Researcher: The binder covers a leucine-rich helix and neighbouring loops on a pyruvate/2-oxoacid:ferredoxin oxidoreductase alpha subunit from the Terrabacteria group.

The target sequence is MSYDPANHDFMVRTRQAKIDGIEVPDLDVDDPHGDAHVLVLGWGSTYGPVTAAVRRLRAGGSSVAQAHLRHLNPFPKNLGEVLKRYDKVIVPEMNLGQLALLLRARYLIDAHSYTQVNGMPFKAEQLATTIREVLDAQ

The starting 69-residue minibinder is SKEKAIKAIKELIDFAKQNGILDEEAQQYLEKLYEKFKKNYDKFTDEQREKYVDIITDFLLKYMEKQQQ

The two are predicted to dock like this:
């Protein structure tokens, strides 16, 4: 019989690993100079527009980090660590802003939703302008 | 941090209610969890606080996953 407080902690960690039995890789962060203050976190279908917006900002001399969530359940194990590296996290969403709310509740980080609910893809120019405004508000 | 944690959970639950994301029973369940979290926050250890936050956010995350279908 192995159920005791120390074994209980081990069982909780083992159960989490089994729940995460589908291998969800750690989140990769694209922060080429390691000095960005703002992370743009995309998810689902926003990858293309966000990548284009970030590329445009970097071509103009801005330092901004990018990451992308392919799945929301489970989150990558390192998500909280990544989010906490940045002063602000911008979350472009094709919905009502649910992801930013979840991130704020779970990790207590400064996540800001940028929403577009009209069903149209984000335009890279509009995203870049919005992100630029956040960068300049420093 | 207490005020931020309680506010963030309340905002999430209020958002779910306002947008009809959950059925009535699920919404009531989350609201009861929130009230217990708020009432007992000072008595909870950090591990207990984290567990409540995880339960609430995981519950909604599973609903959001279904909505992405």
């Amino acid at each position: 019989m192995s159920y005791d407080p120390a074994n209980h902690d081990f069982m909780v960690r083992t159960r989490q690993a089994k729940i995460d039995g589908i291998e969800v890789p750690d989140l990769d962060v694209d922060d080429p100079h390691g000095d960005a203050h703002v992370l743009v976190l995309g998810w689902g279908s926003t990858y293309g527009p966000v990548t284009a917006a970030v590329r445009r900002l970097r071509a103009g001399g801005s330092s901004v980090a990018q990451a992308h969530l392919r799945h929301l359940n489970p989150f990558p194990k390192n998500l909280g660590e990544v989010l906490k590296r940045y002063d602000k996290v911008i979350v472009p969403e094709m919905n009502l802003g649910q992801l930013a709310l979840l991130l704020r509740a779970r990790y207590l980080i400064d996540a800001h939703s940028y929403t577009q609910v009209n069903g149209m893809p984000f335009k890279a120019e509009q995203l870049a302008t919005t992100i630029r405004e956040v960068l300049d508000a420093q | 941090s207490k005020e931020k944690a309680i506010k963030a959970i309340k905002e999430l639950i209020d958002f779910a209610k306002q947008n009809g994301i959950l059925d009535e029973e699920a919404q009531q369940y989350l609201e009861k969890l929130y009230e217990k979290f708020k009432k007992n926050y000072d008595k909870f250890t950090d591990e207990q606080r984290e567990k409540y936050v995880d339960i609430i956010t995981d519950f909604l995350l599973k609903y959001m996953e279904k909505q992405q279908q």

Modeller: Its first and third helices lie against that surface. All structures and binding effects here come from computation, not measurement.

Researcher: Binder K43, in helix 2, has no steady target contact. Does K43A give the target a stronger partner than the starting design?

Modeller: No, an equivalent one is predicted. The pose shifts, bringing binder M64 against target W43 and L72, but alanine makes no steady contact either.

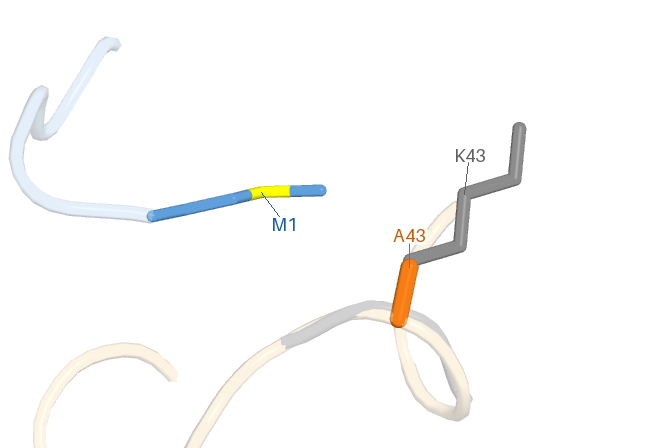
K43A near target M1, with the old side chain gray, the new one orange and target residues blue. Only one of the repeated predictions is pictured each time, with dashes for its possible hydrogen bonds; the discussion ignores those that don't recur across predictions.

Researcher: In helix 1, binder L12 rests on target L101 and L102, while binder N19 grazes target L96. What does L12F/N19T do to binding?

Modeller: Decline, by prediction. No reliable pose emerges. Phenylalanine may crowd the leucines, but the mutations' effects can't be separated.

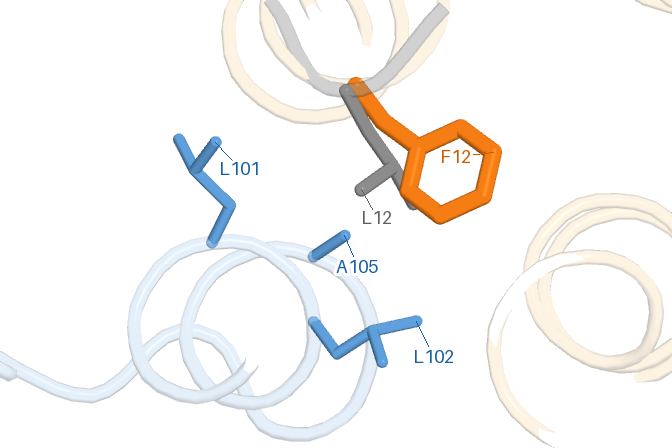
L12F beside target L101, L102 and A105.

Researcher: Binder K62, in helix 3, brushes target N73. Would K62Y mature affinity?

Modeller: No, predicted affinity stays flat. Tyrosine lies against target R15, a contact perhaps too peripheral to matter.

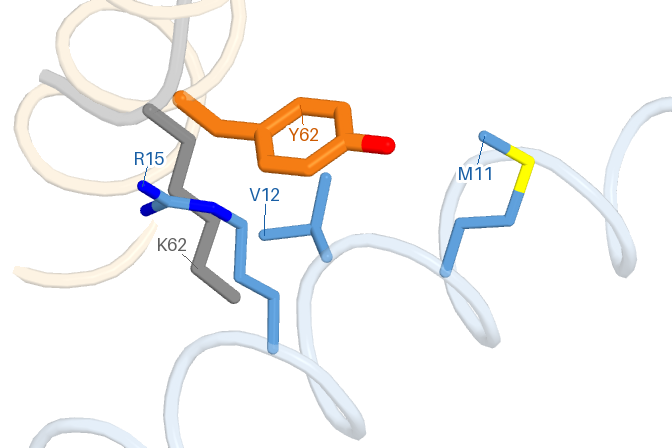
K62Y with target M11, V12 and R15.

Researcher: Binder V53, in helix 3, lightly touches target A105 and R106. I only have budget for improvements. Does V53D qualify?

Modeller: It doesn't; predicted binding drops sharply, with no dependable pose. Despite the nearby arginine, a charge may be costly in this partly enclosed spot.

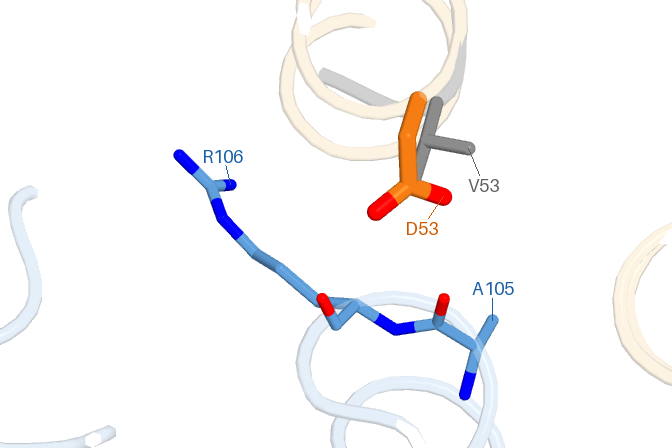
V53D beside target A105 and R106.

Researcher: In helix 3, binder L60 grazes target L102, and binder L61 sits against target L72, N73, F75 and L102. Does L60W/L61Q strengthen the hold?

Modeller: No, modelled binding stays roughly where it was. In a shifted pose, tryptophan covers target Q98, L101 and L102 and hydrogen-bonds to Q98's backbone. Glutamine hydrogen-bonds to target R106 and L72's backbone. Binder L12 trades target L102 for A105, so gains and losses may cancel.

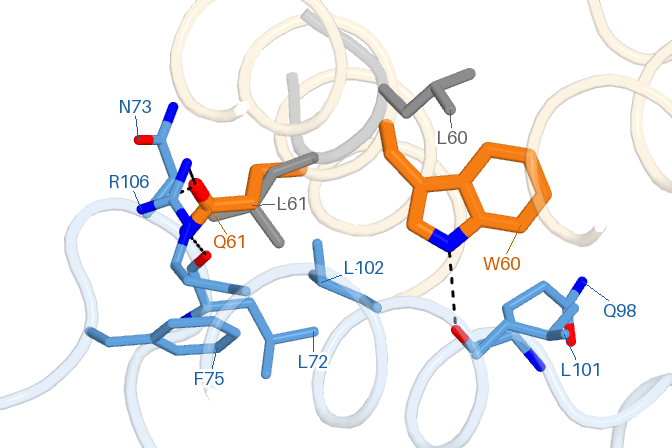
L60W/L61Q among target L72, N73, F75, Q98, L101, L102 and R106.

Researcher: Back to binder L12, on target L101 and L102. Give a verdict on L12Q: tighter, looser or the same?

Modeller: Much looser, by prediction, and no convincing pose forms. A polar amide probably sheds water here without finding compensating partners among the leucines.

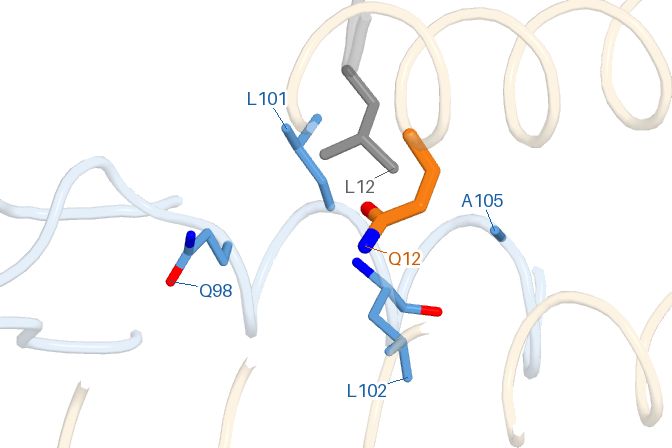
L12Q with target Q98, L101, L102 and A105.

Researcher: Binder E65, late in helix 3, hydrogen-bonds to target N73. Does E65L make a stronger partner than the running best?

Modeller: No, a comparable one is expected. Leucine nestles against target L72 and N73, apparently offsetting the lost hydrogen bond.

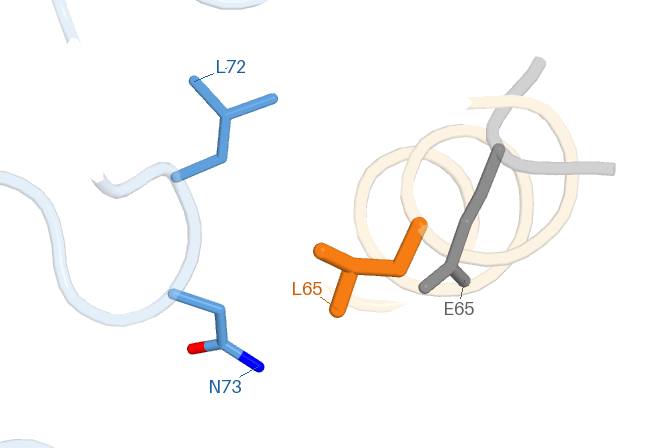
E65L beside target L72 and N73.

Researcher: Binder D58, in helix 3, forms a salt bridge with target R106. A verdict on the consequence of D58W?

Modeller: None, as modelled. Tryptophan merely brushes target R13, and the bridge disappears. The pose shifts: binder L12 leaves the target leucines and binder T57 loses its hydrogen bond to target R106. Added packing by binder L60 and M64 may compensate.

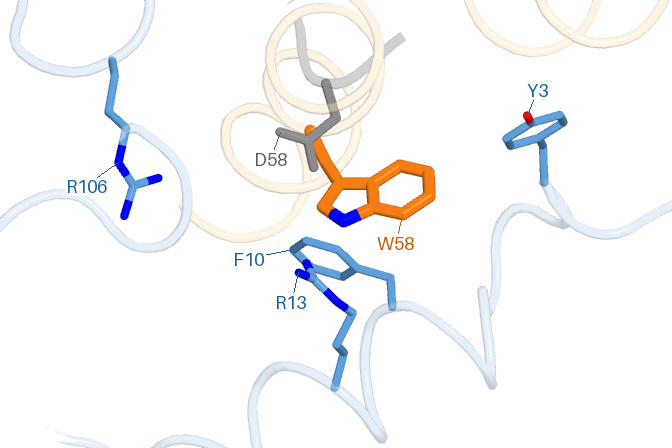
D58W with target Y3, F10, R13 and R106.

Researcher: Binder F15, in helix 1, lies against target L96, Q98 and L101. Is F15W affinity-maturing?

Modeller: No, computed affinity is level. The pose shifts, but tryptophan meets the same residues, so the larger ring seems to add nothing useful.

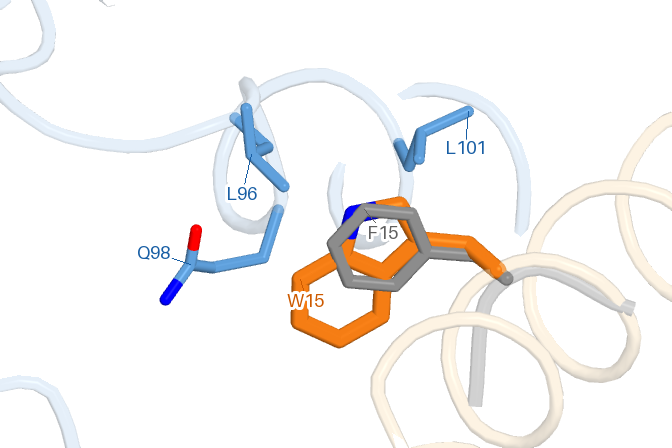
F15W against target L96, Q98 and L101.

Researcher: Binder L60 only skims target L102. Does L60I earn a place in my budget?

Modeller: It doesn't; predicted binding is flat. Isoleucine has no steady target contact. Binder L12 picks up target A105 while binder T57 lets go of target L102, plausibly an even exchange.

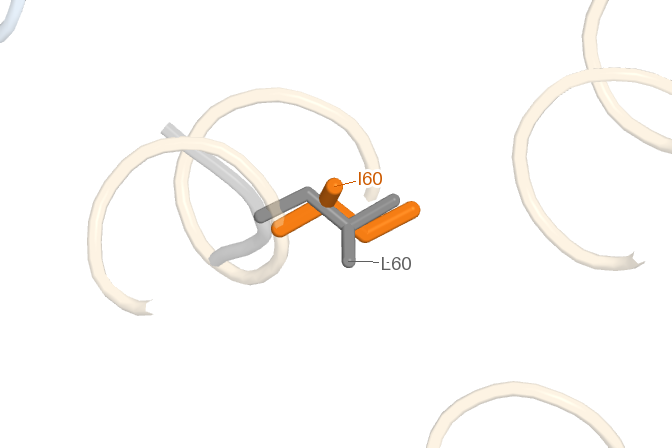
Close-up of L60I in the binder.

Researcher: Again binder F15, on target L96, Q98 and L101. Does F15H strengthen the grip?

Modeller: Yes, it strengthens predicted binding and becomes the running best. Histidine keeps those contacts and hydrogen-bonds to target L96's backbone. Phenylalanine cannot do that, and tryptophan shows no such bond, so a compact ring with a well-placed nitrogen probably explains the gain.

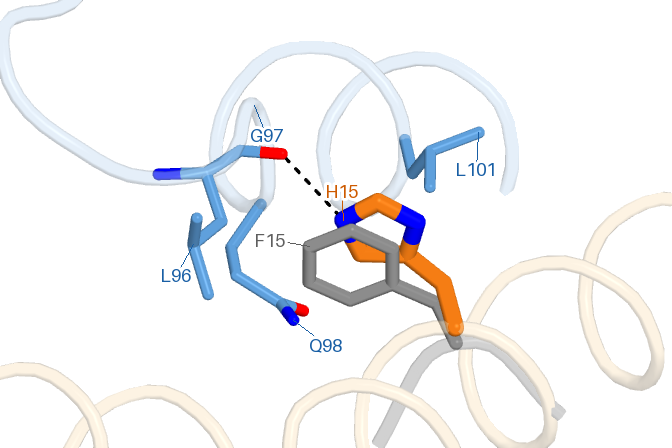
F15H with target L96, G97, Q98 and L101.

Researcher: Binder A8, in helix 1, touches target A105. Added to F15H, is A8E tighter, looser or the same?

Modeller: Tighter, as computed, so the running best now carries both. Glutamate lies along target R104, A105 and L108 and forms a salt bridge with R104. Reaching a charge that alanine cannot likely helps. The pose also shifts, bringing binder L12 onto target A105.

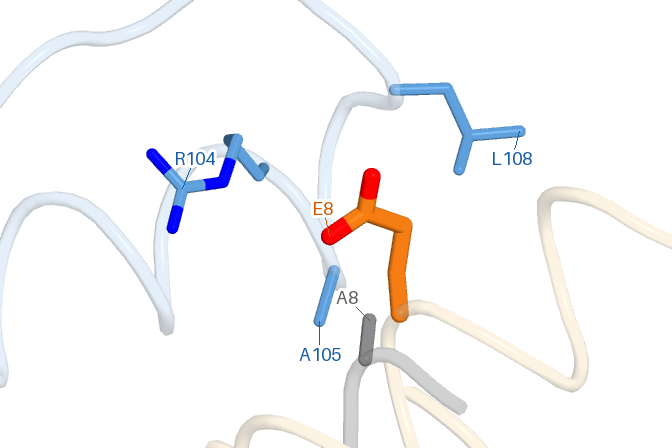
A8E with target R104, A105 and L108.

Researcher: Binder K4, in helix 1, grazes target L108; binder A26, in helix 2, has no steady target contact. Does K4D/A26K make a stronger partner?

Modeller: No, an equivalent one is predicted. Aspartate still just grazes target L108, and the new lysine finds no lasting partner, which may explain why. A pose shift puts binder I21 against target Q98 without evident benefit.

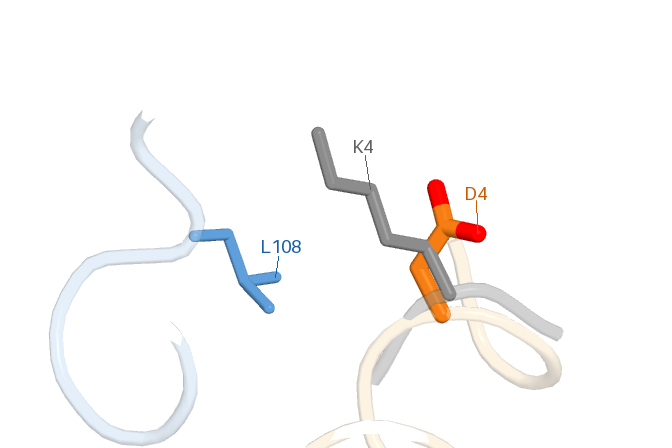
K4D near target L108.

Researcher: Binder K4 still skims target L108, and binder D54, in helix 3, makes a salt bridge with target R106. A verdict on K4R/D54N?

Modeller: Improvement, by prediction, and both join the running best. Arginine leans on target L108 and hydrogen-bonds to the backbone of L108 and I109. Asparagine holds target R106 by a hydrogen bond instead, and the shifted pose brings binder M64 onto target L72. Arginine's branched tip suits exposed backbone carbonyls, but neither mutation can be credited alone.

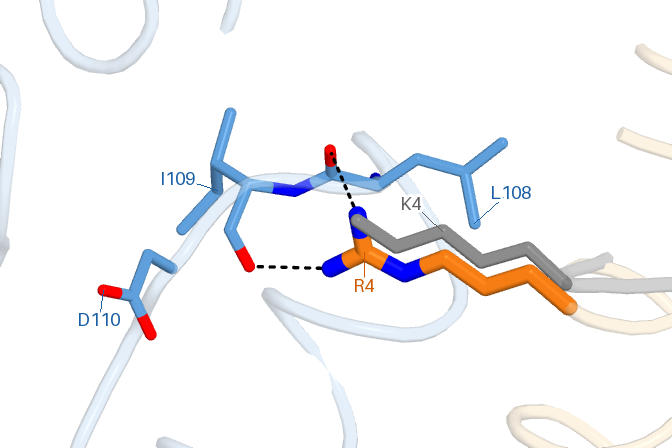
K4R beside target L108, I109 and D110.

Researcher: Binder T57, in helix 3, fits against target L102 and R106 and hydrogen-bonds to R106. Would T57L mature affinity?

Modeller: No, it severely erodes predicted affinity, leaving no trustworthy pose. Leucine lacks the hydroxyl and is probably too large for this spot.

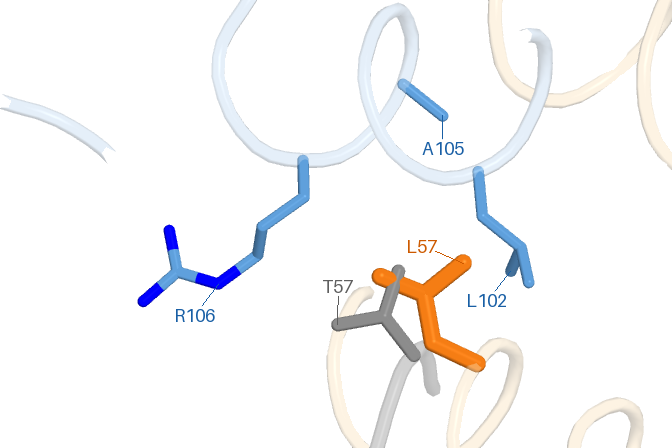
T57L with target L102, A105 and R106.

Researcher: Binder K36, in helix 2, makes no steady target contact. Does K36E qualify for the budget?

Modeller: It doesn't; expected binding is flat. Glutamate also stays clear of the target, presumably leaving the charge reversal little to act on.

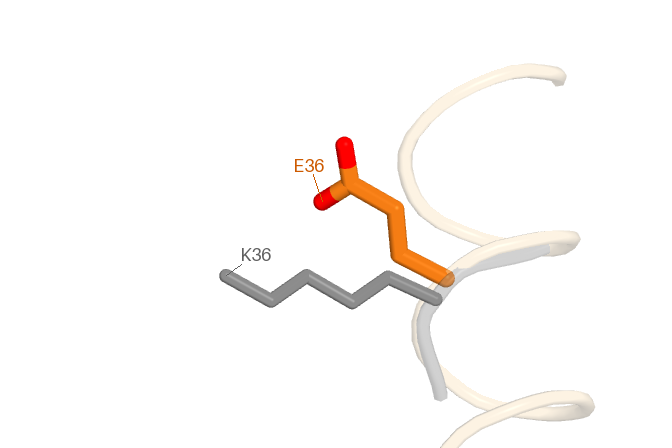
Close-up of K36E in the binder.

Researcher: Which design is best overall?

Modeller: K4R/A8E/F15H/D54N, predicted to bind far better than the start, with a confidently modelled interface.

Its sequence is SKERAIKEIKELIDHAKQNGILDEEAQQYLEKLYEKFKKNYDKFTDEQREKYVNIITDFLLKYMEKQQQ

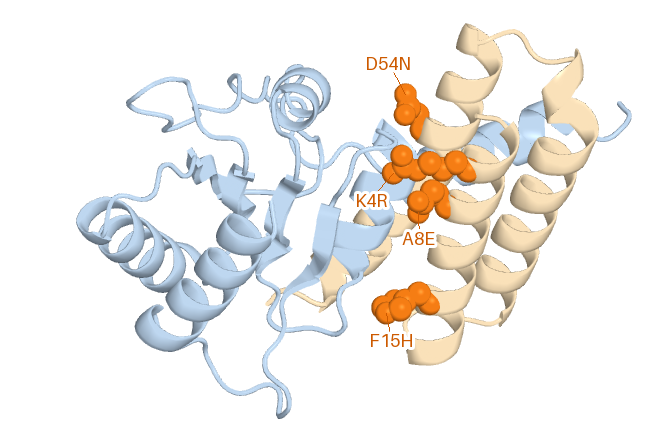
The final complex, with the target pale blue, the binder pale orange and the mutated side chains as orange spheres.

Researcher: What does this target want from a binder?

Modeller: The predictions favor a nonpolar centre with well-placed polar contacts around it. Binder L12 covers target L101, L102 and A105, while binder L61 and M64 gather around target L72 and L102. Target R106 is held by binder N54, T57 and D58, with small, hydroxyl-bearing T57 looking much harder to replace than D58.

Along helix 1, they favor histidine at binder position 15 for target L96's backbone and glutamate at 8 for target R104. Arginine at 4 reaches the backbone of target L108 and I109, though its support comes only in combination with D54N.

They argue against a polar side chain at binder position 12, an acid at 53 and nonpolar bulk at 57. Larger aromatics at the edges and the helix 2 mutations bring no predicted gain.